Interviewer: The target is a head decoration protein from a bacterial source. What is its site like, and how does the starting antibody Fv meet it?

Target: MTEKYPKEAHYIPHQLRAGDFPVVTESVIFGANQVLQAGAVVGVNAEGHYVLSVAAAEDTSKNPVAICYHDIVTDDSPAHGVVQLTGEVLGEQLQLGEGHTVSSVKAALRPLSIFVR

Starting antibody: VH: QVQLQQSGPRLVRPSQTLSLTCAISGDSMKKKIQILSWIRQSPSRGLEWLGRTIVYSYVRNDYAVSVKSRITVNPDTSRNQFTLQLNSVTPEDTALYYCARDPIRTGNLYSLYFDYWGQGTLVTVSS VL: QSALTQPASVSGSPGQSITISCTGTSSDAGKLKYVNWYQQHPDKAPKVLLYEDSKRPSGVSSRFSGSKSGNTASLTISGLQAEDQADYHCSSATSKGLVVFGGGTKLTVL

Here is the predicted structure of the unmutated complex.
């Protein structure tokens, strides 16, 4: 049995952003049954949906392509959400899929104008 | 290093409420999404997952069908801990109780795994 | 009854390979969407060996491998060592994402 209720009234924003490099965001479809925080390093699966990037994934989602912009927990169906395509982010604020490290995603994301500090 | 430290009484009488607390050190429930579970183990039933709290912009609690009518899991982000309450206990609830954390490294609710476990609390339900 | 069935015990000699099965027995967990494996030494909490059927978290030996066919998952331990003597548990999720464990398998190294 599942119950769900709003977190307590005082919201403290996740402090992901580092520095002044421009942030570009995009609306995308996240895969079903995902548990993602703001700062999750995501890839795109075979269905074109964004999921946590896991290094051992058997499809293109193994490759980091963006940063999840907000917390999202999806149910049995895919859902709309927002990713960050560019900008400076704090490495210690990232949610990393299994097999990825701050160092490895820093290298993979740099050509995409996502700079892990 | 992330550590889970359990506390709570080791003897509970039948019909009372079993209450355990798990404190998290080395990570913050305020700064990161957290998935925290209670699991028990007995010789007759082996490992039995009881429920979890998923703490993000919301609190989502999922409970095992076998205990859903009696269980409450409560996160307390201000104290960086979460509790188990199991009502109306019987001797069949005697078990070694663990809290455990998923590191959210699969991102998939169906494949989450537990990388950190508390030390375990043996709770006896007896008159 | 556990929704996941494991043999109660298995044994093997040092250097051999052994396999522990985990079979879905209920329609709710019947597809075995993802299977995780845990090792548990006496008086200790379980430790994850594999997730998503066959994937290893950092720090787990490549001697541990996994596979799945139909509704049966398998953990294989190659090059069996004395320290592999432990209990082994599989787990999976129901159709609603609730966690279930197998009954556990005691591995004895002869």
């Amino acid at each position: 049995m599942t119950e769900k209720y709003p977190k307590e009234a005082h919201y403290i924003p996740h402090q992901l952003r580092a520095g002044d490099f421009p942030v570009v965001t995009e609306s995308v479809i996240f895969g079903a049954n995902q548990v993602l925080q703001a700062g999750a390093v995501v890839g795109v699966n075979a269905e074109g949906h964004y999921v946590l990037s896991v290094a051992a994934a058997e499809d293109t989602s193994k490759n980091p392509v963006a940063i999840c912009y907000h917390d999202i927990v999806t149910d049995d169906s895919p859902a709309h959400g927002v990713v960050q395509l560019t900008g400076e982010v704090l490495g210690e604020q990232l949610q990393l899929g299994e097999g990825h490290t701050v160092s490895s995603v820093k290298a993979a994301l740099r050509p995409l104008s996502i700079f892990v500090r | 290093q992330v550590q889970l430290q359990q506390s709570g009484p080791r003897l509970v009488r039948p019909s009372q409420t079993l209450s355990l607390t798990c404190a998290i050190s080395g990570d913050s429930m305020k700064k990161k999404i957290q998935i925290l579970s209670w699991i028990r183990q007995s010789p007759s039933r082996g490992l039995e997952w009881l429920g979890r709290t998923i703490v993000y912009s919301y609190v989502r609690n999922d409970y095992a069908v076998s205990v859903k009518s009696r269980i409450t899991v409560n996160p307390d982000t201000s104290r960086n801990q979460f509790t188990l309450q199991l009502n109306s206990v019987t001797p069949e609830d005697t078990a070694l109780y663990y809290c455990a954390r998923d590191p959210i490294r699969t991102g998939n609710l169906y494949s989450l795994y537990f990388d950190y476990w508390g030390q375990g609390t043996l709770v006896t339900v007896s008159s | 009854q556990s929704a996941l069935t494991q043999p109660a015990s298995v044994s093997g000699s040092p250097g051999q390979s052994i396999t522990i099965s985990c079979t879905g027995t209920s329609s709710d967990a019947g597809k075995l969407k993802y299977v995780n494996w845990y090792q548990q030494h006496p008086d200790k909490a379980p430790k994850v060996l594999l997730y998503e059927d066959s994937k290893r978290p950092s720090g787990v030996s490549s001697r541990f491998s996994g596979s799945k066919s139909g509704n049966t998952a398998s953990l294989t331990i190659s090059g069996l060592q004395a320290e592999d003597q432990a209990d082994y548990h599989c787990s999976s999720a129901t159709s609603k994402g609730l966690v279930v464990f197998g009954g556990g398998t005691k591995l004895t190294v002869l």

Designer: All structures and outcomes here are computed predictions, not experimental measurements. The site combines strands and loops around Asn33 to Gln37, Asp71 to Asp76, and Glu98. CDR-H3 meets Asn33, Val35 and Glu98, while CDR-H2 covers Val73 and runs along the target's N-terminus. Antibody residues carry H: or L: for heavy or light chain, target residues have no prefix, and numbering is sequential along each chain. The best design so far is the reference, from which each mutant is made.

Interviewer: What does H:Lys31Leu do? That CDR-H1 lysine only grazes His14.

Designer: It is predicted to be harmless but no improvement, so the reference stays. The leucine's backbone hydrogen-bonds to His14, which apparently adds little.

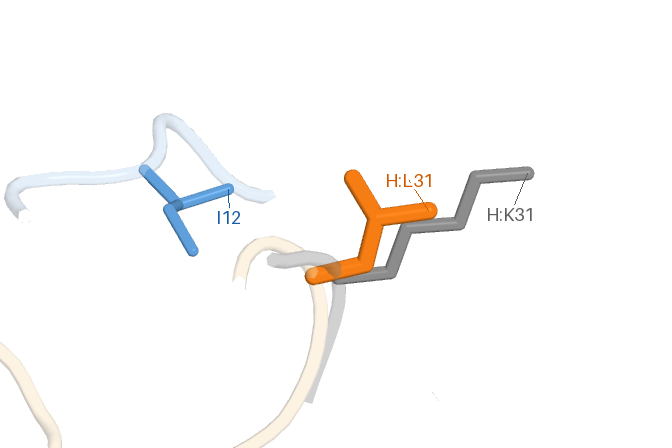
H:Lys31Leu near Ile12, with the old side chain gray, the new one orange and the target blue. In every panel, a dashed line is a polar contact in that particular model; the text goes by what most predictions agree on, which may be fewer bonds.

Interviewer: And H:Thr106Ile, in CDR-H3, where threonine brushes Leu52 and Val54?

Designer: That replacement is expected to reduce affinity. The mutant cannot be placed reliably on the target, perhaps because there is little room for a larger side chain.

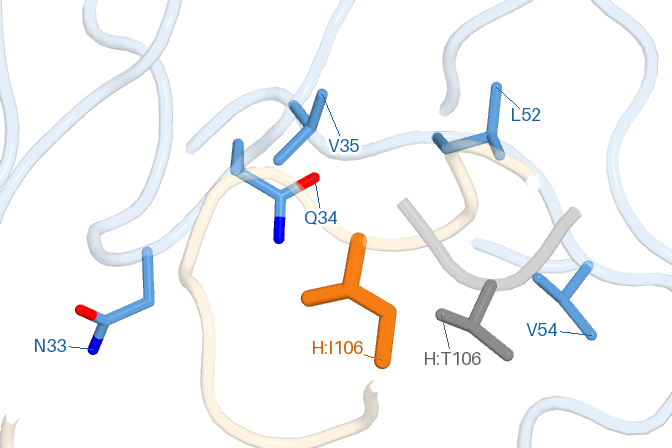
H:Thr106Ile laid onto the reference pose, with Val35, Leu52 and Val54.

Interviewer: How about H:Ile33Leu with L:Tyr51His? The isoleucine rests on Val35 and Gln37, its backbone hydrogen-bonded to Gln37, and the framework tyrosine lies against Glu98.

Designer: Together they are predicted to be harmful. Histidine adds a hydrogen bond to Glu98 and leucine keeps the packing, but the bond to Gln37 goes, the pose shifts, and H:Leu109 stops packing against Asn33. Either replacement could be responsible.

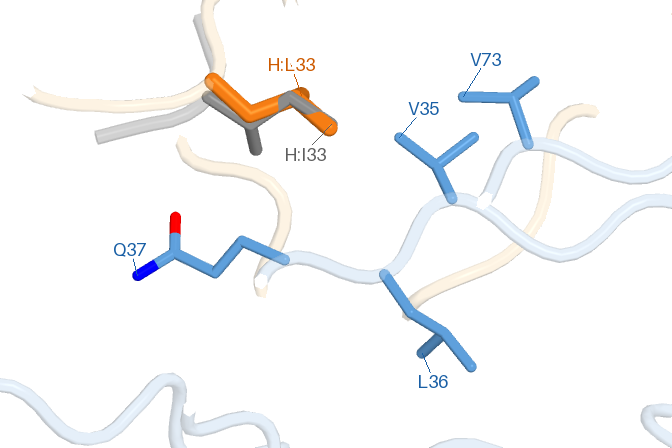
H:Ile33Leu with Val35, Leu36, Gln37 and Val73.

Interviewer: H:Arg105 holds Glu98 through packing, a salt bridge and a backbone hydrogen bond. What happens with H:Arg105Asp?

Designer: Reduced affinity is expected. Aspartate finds no lasting contact, and L:Tyr51 loses its packing against Glu98, although H:Arg60 picks up Asp75. A short acidic side chain is probably repelled by the glutamate.

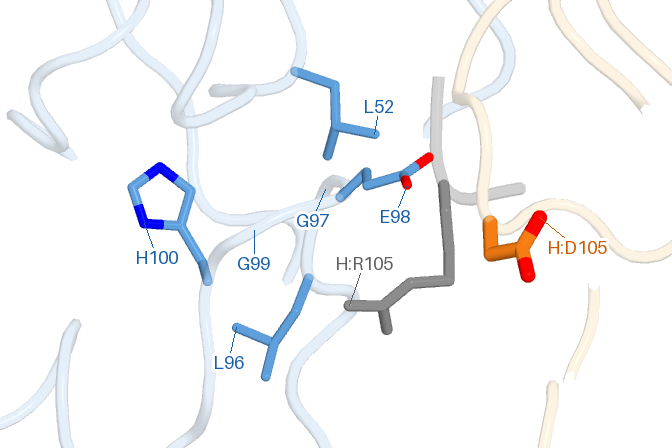
H:Arg105Asp with Leu96, Gly97 and Glu98.

Interviewer: Take H:Lys31Asn with H:Tyr110Leu. The lysine grazes His14, and the CDR-H3 tyrosine sits against Asn33.

Designer: This pair is expected to enhance affinity greatly, and the mutant becomes the reference. Asparagine still grazes His14 and leucine still sits against Asn33, so the contacts don't explain the gain. Leucine may fit better than a ring, but neither replacement can be credited alone.

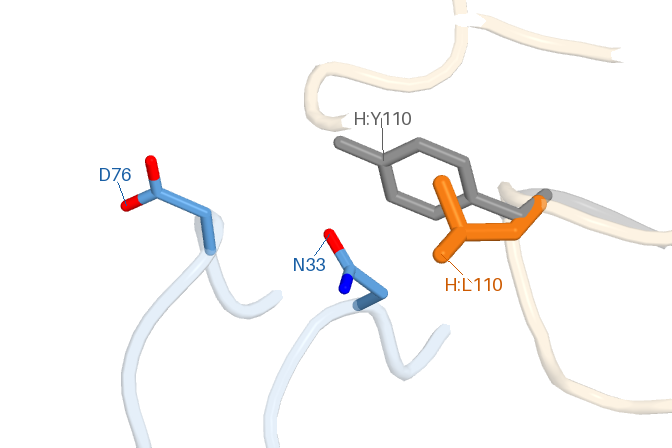
H:Tyr110Leu with Asn33 and Asp76.

Interviewer: What about H:Thr106Val with H:Gly107Met? The threonine brushes Leu52 and Val54, and the glycine pairs backbone to backbone with Val35.

Designer: The combination is predicted to be harmful. Valine makes only light contacts, now including Glu98, while methionine's backbone bonds to Gln34 instead of Val35. H:Ile104 trades packing against Val35 for Gln95, and H:Asn108 meets Asn33. The added bulk plausibly pushes the loop out of register.

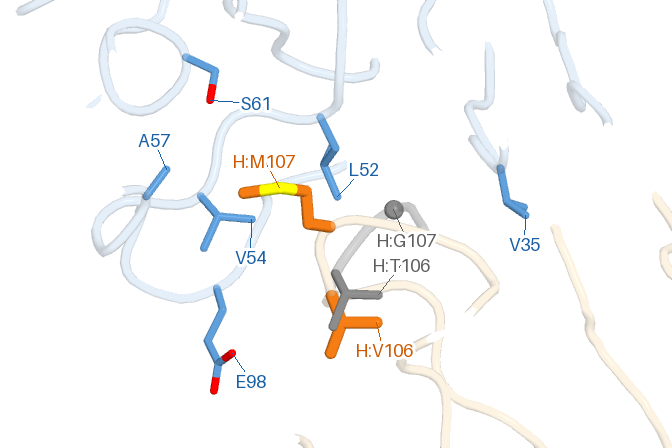
H:Thr106Val and H:Gly107Met with Val35, Leu52, Val54 and Glu98.

Interviewer: And H:Tyr58Glu with L:Lys55Asp? The CDR-H2 tyrosine covers Lys4, Tyr5 and Pro6, and the CDR-L2 lysine leans on Ala56.

Designer: They are predicted to be harmless, without displacing the reference. Both new residues only skim the target, and H:Ser57 loses its backbone bond to Lys7. That suggests these contacts contribute little.

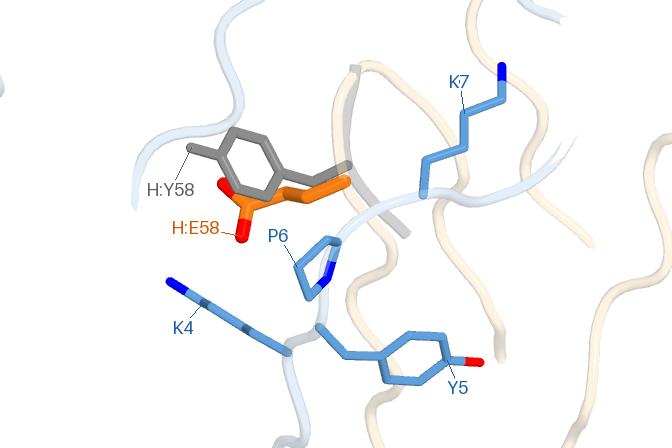
H:Tyr58Glu with Lys4, Tyr5, Pro6 and Lys7.

Interviewer: Also in CDR-H2, H:Arg60 lies against Thr2. How does H:Arg60Trp fare?

Designer: It is expected to reduce affinity sharply. Tryptophan settles against Tyr5, Pro6 and Val73, but the pose shifts and neighbouring binder residues lose contacts with Lys4 and Lys7. Accommodating the rigid ring probably disturbs how the whole loop sits.

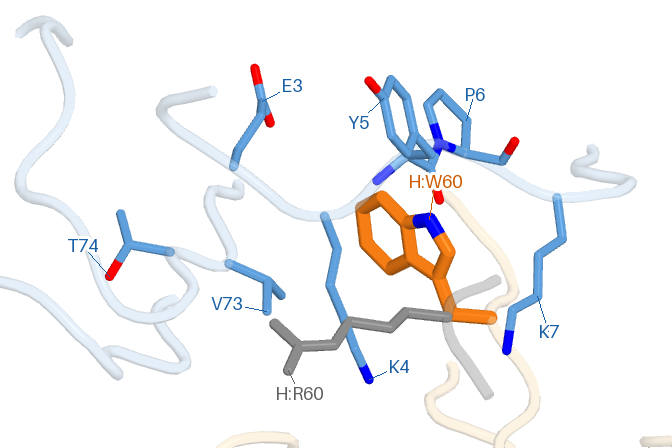
H:Arg60Trp with Tyr5, Pro6, Lys7 and Val73.

Interviewer: What of H:Asn61Asp with H:Leu109Asp? The asparagine's backbone pairs with Glu3. The leucine's pairs with Asn33, and it packs against Asn33 and Val35.

Designer: These are predicted to be very harmful, and no dependable pose emerges. Putting a charge against hydrophobic Val35 is a likely cost, though the two effects cannot be separated.

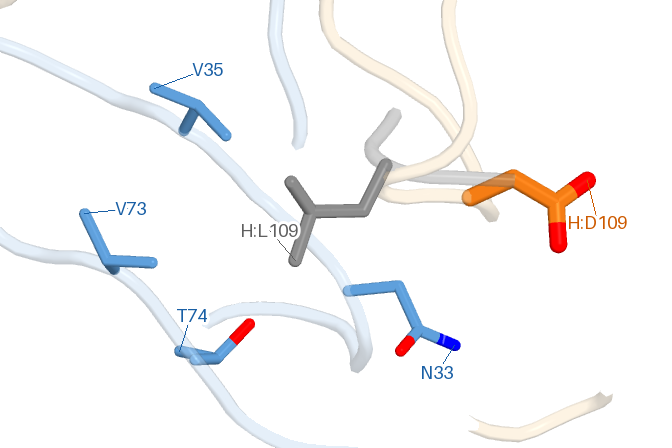
H:Leu109Asp laid onto the reference pose, with Asn33, Val35 and Val73.

Interviewer: Consider H:Met29Val with H:Arg105Phe. The methionine has no stable target contact, and in this reference the arginine packs against Glu98 and bonds to its backbone.

Designer: Affinity is expected to stay about the same, so the reference stands. Valine remains out of contact, and phenylalanine keeps the packing without the backbone bond. The pose shifts, shedding some contacts with Val35 and Lys7, while L:Lys55 gains a salt bridge to Glu98 that may compensate. A positive charge at H:105 seems dispensable.

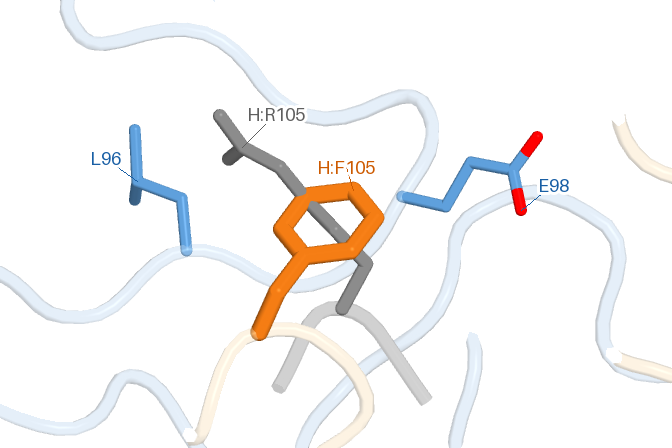
H:Arg105Phe with Leu96 and Glu98.

Interviewer: What does H:Thr106Ser do, at the threonine that brushes Leu52 and Val54?

Designer: It is predicted to be helpful, and this mutant is the new reference. Serine keeps the same light contacts. Elsewhere H:Ser57 gains packing and a hydrogen bond with Asp71, though L:Glu52 comes near the like-charged Glu98. Removing a methyl group may let the antibody settle more comfortably.

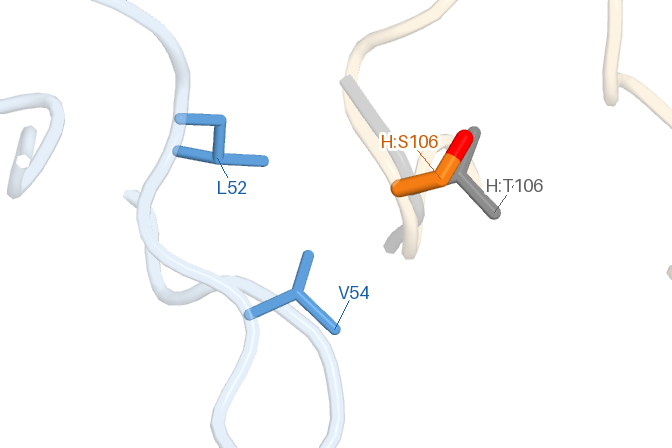
H:Thr106Ser with Leu52 and Val54.

Interviewer: L:Lys55 now forms a salt bridge with Glu98. What follows from L:Lys55Tyr?

Designer: The expected effect is reduced affinity. Tyrosine only skims Ala56 and Glu98, and packing is lost between H:Arg105 and Glu98 and between H:Ser57 and Asp71. The charge probably matters once it reaches Glu98, which would explain why aspartate is tolerated in a reference lacking that bridge.

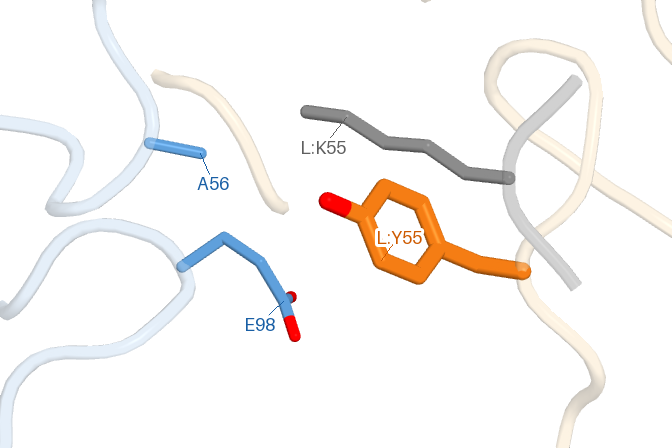
L:Lys55Tyr with Ala56 and Glu98.

Interviewer: And H:Ser57Arg with H:Leu110Lys? The serine packs and hydrogen-bonds with Asp71, and the leucine rests on Asn33.

Designer: A large reduction in affinity is expected. Arginine makes a salt bridge to Asp71 and lysine stays on Asn33, yet the pose moves and H:Tyr56 loses Ile72. The long, charged side chains may fit poorly, but their shares of the loss are unknown.

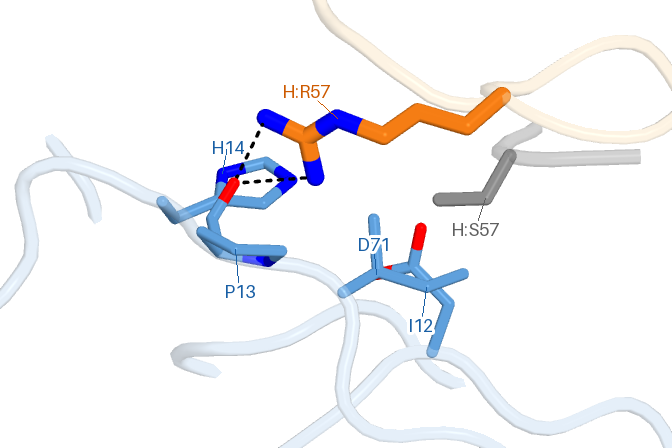
H:Ser57Arg with His14 and Asp71, the reference laid onto the mutant's pose.

Interviewer: How about H:Leu110Phe alone, at that same contact with Asn33?

Designer: It is predicted to be very harmful. Phenylalanine still meets Asn33, and H:Tyr63 gains a hydrogen bond to Glu3. However, H:Ser57 loses packing and a hydrogen bond with Asp71, and H:Arg105 loses packing with Glu98. An aromatic ring here seems to unsettle distant contacts, consistent with the gain in the mutant that drops tyrosine from this position.

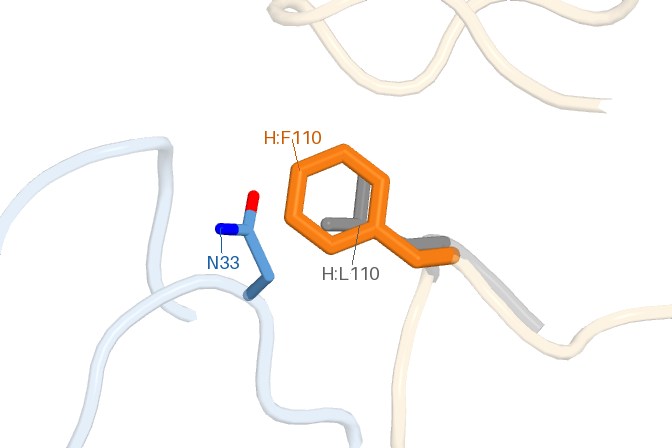
H:Leu110Phe with Asn33, the reference laid onto the mutant's pose.

Interviewer: Its neighbour H:Leu109 covers Asn33 and Val35 and bonds to the Asn33 backbone. What about H:Leu109Gln?

Designer: This is expected to reduce affinity severely, and the mutant has no trustworthy placement. Glutamine is polar but uncharged, so together with the aspartate mutant it suggests a need for hydrophobic packing against Val35.

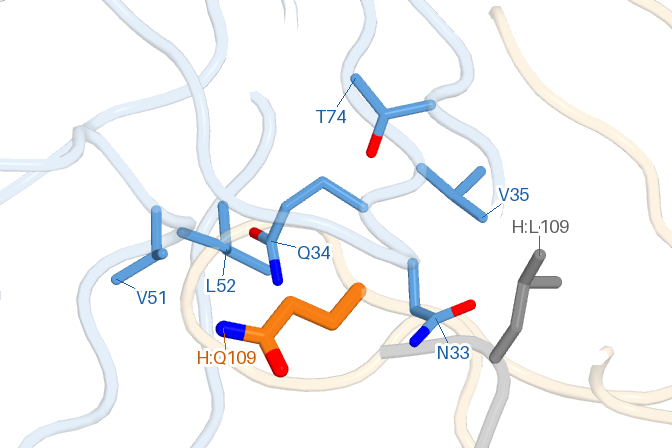
H:Leu109Gln laid onto the reference pose, with Asn33, Gln34 and Val35.

Interviewer: And H:Ser106Tyr, where serine lightly touches Leu52 and Val54?

Designer: That replacement is predicted to be harmful. Tyrosine lies against Glu98, while H:Arg105 loses its backbone bond and packing there, and H:Ser57 loses packing with Asp71. The ring appears to displace its neighbour.

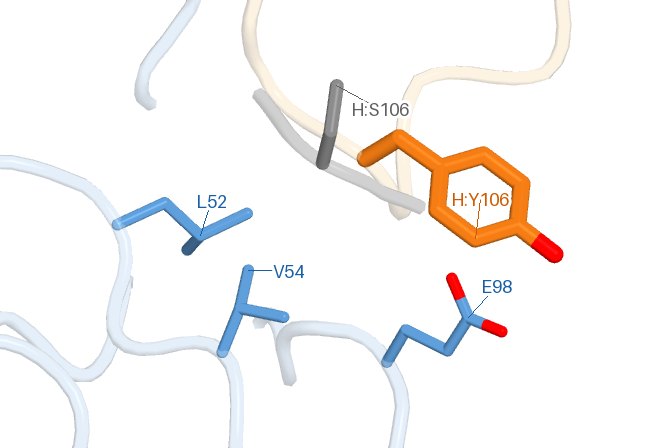
H:Ser106Tyr with Leu52, Val54 and Glu98.

Interviewer: Which design comes out best overall?

Designer: The one carrying H:Lys31Asn, H:Thr106Ser and H:Tyr110Leu, which together are expected to enhance affinity greatly over the start.

Its sequence: VH: QVQLQQSGPRLVRPSQTLSLTCAISGDSMKNKIQILSWIRQSPSRGLEWLGRTIVYSYVRNDYAVSVKSRITVNPDTSRNQFTLQLNSVTPEDTALYYCARDPIRSGNLLSLYFDYWGQGTLVTVSS VL: QSALTQPASVSGSPGQSITISCTGTSSDAGKLKYVNWYQQHPDKAPKVLLYEDSKRPSGVSSRFSGSKSGNTASLTISGLQAEDQADYHCSSATSKGLVVFGGGTKLTVL

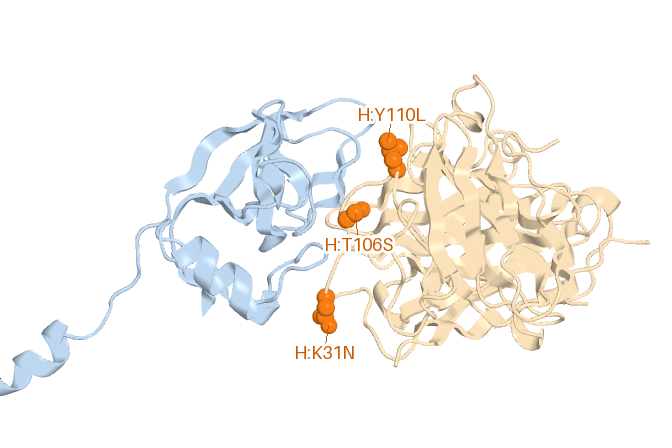
The final complex, with the target pale blue, the binder pale orange and the side chains that differ from the start as orange spheres.

Interviewer: So what does this target want from a binder?

Designer: The predictions favor hydrophobic cover for Val35, from H:Ile33, H:Ile35, H:Ile104 and H:Leu109. Around it, backbone hydrogen bonds join H:Leu109 to Asn33, H:Gly107 to Val35 and H:Ile33 to Gln37. They also favor a small serine at H:106 and an aliphatic leucine at H:110.

On the neighbouring patch, H:Ile54, H:Tyr56 and H:Arg60 pack against Val73, H:Ser57 hydrogen-bonds to Asp71, and L:Lys96 pairs with Asp76. Glu98 is best served by packing and hydrogen bonds from H:Arg105 and L:Tyr51, plus a positive charge at L:55. The target's N-terminus no longer features among the main modelled contacts.

The predictions argue against polar residues at H:109, an acid at H:105, bulk at H:106, aromatic rings at H:110 and tryptophan at H:60. They favor keeping all these patches seated together over gaining a single contact that disturbs the rest.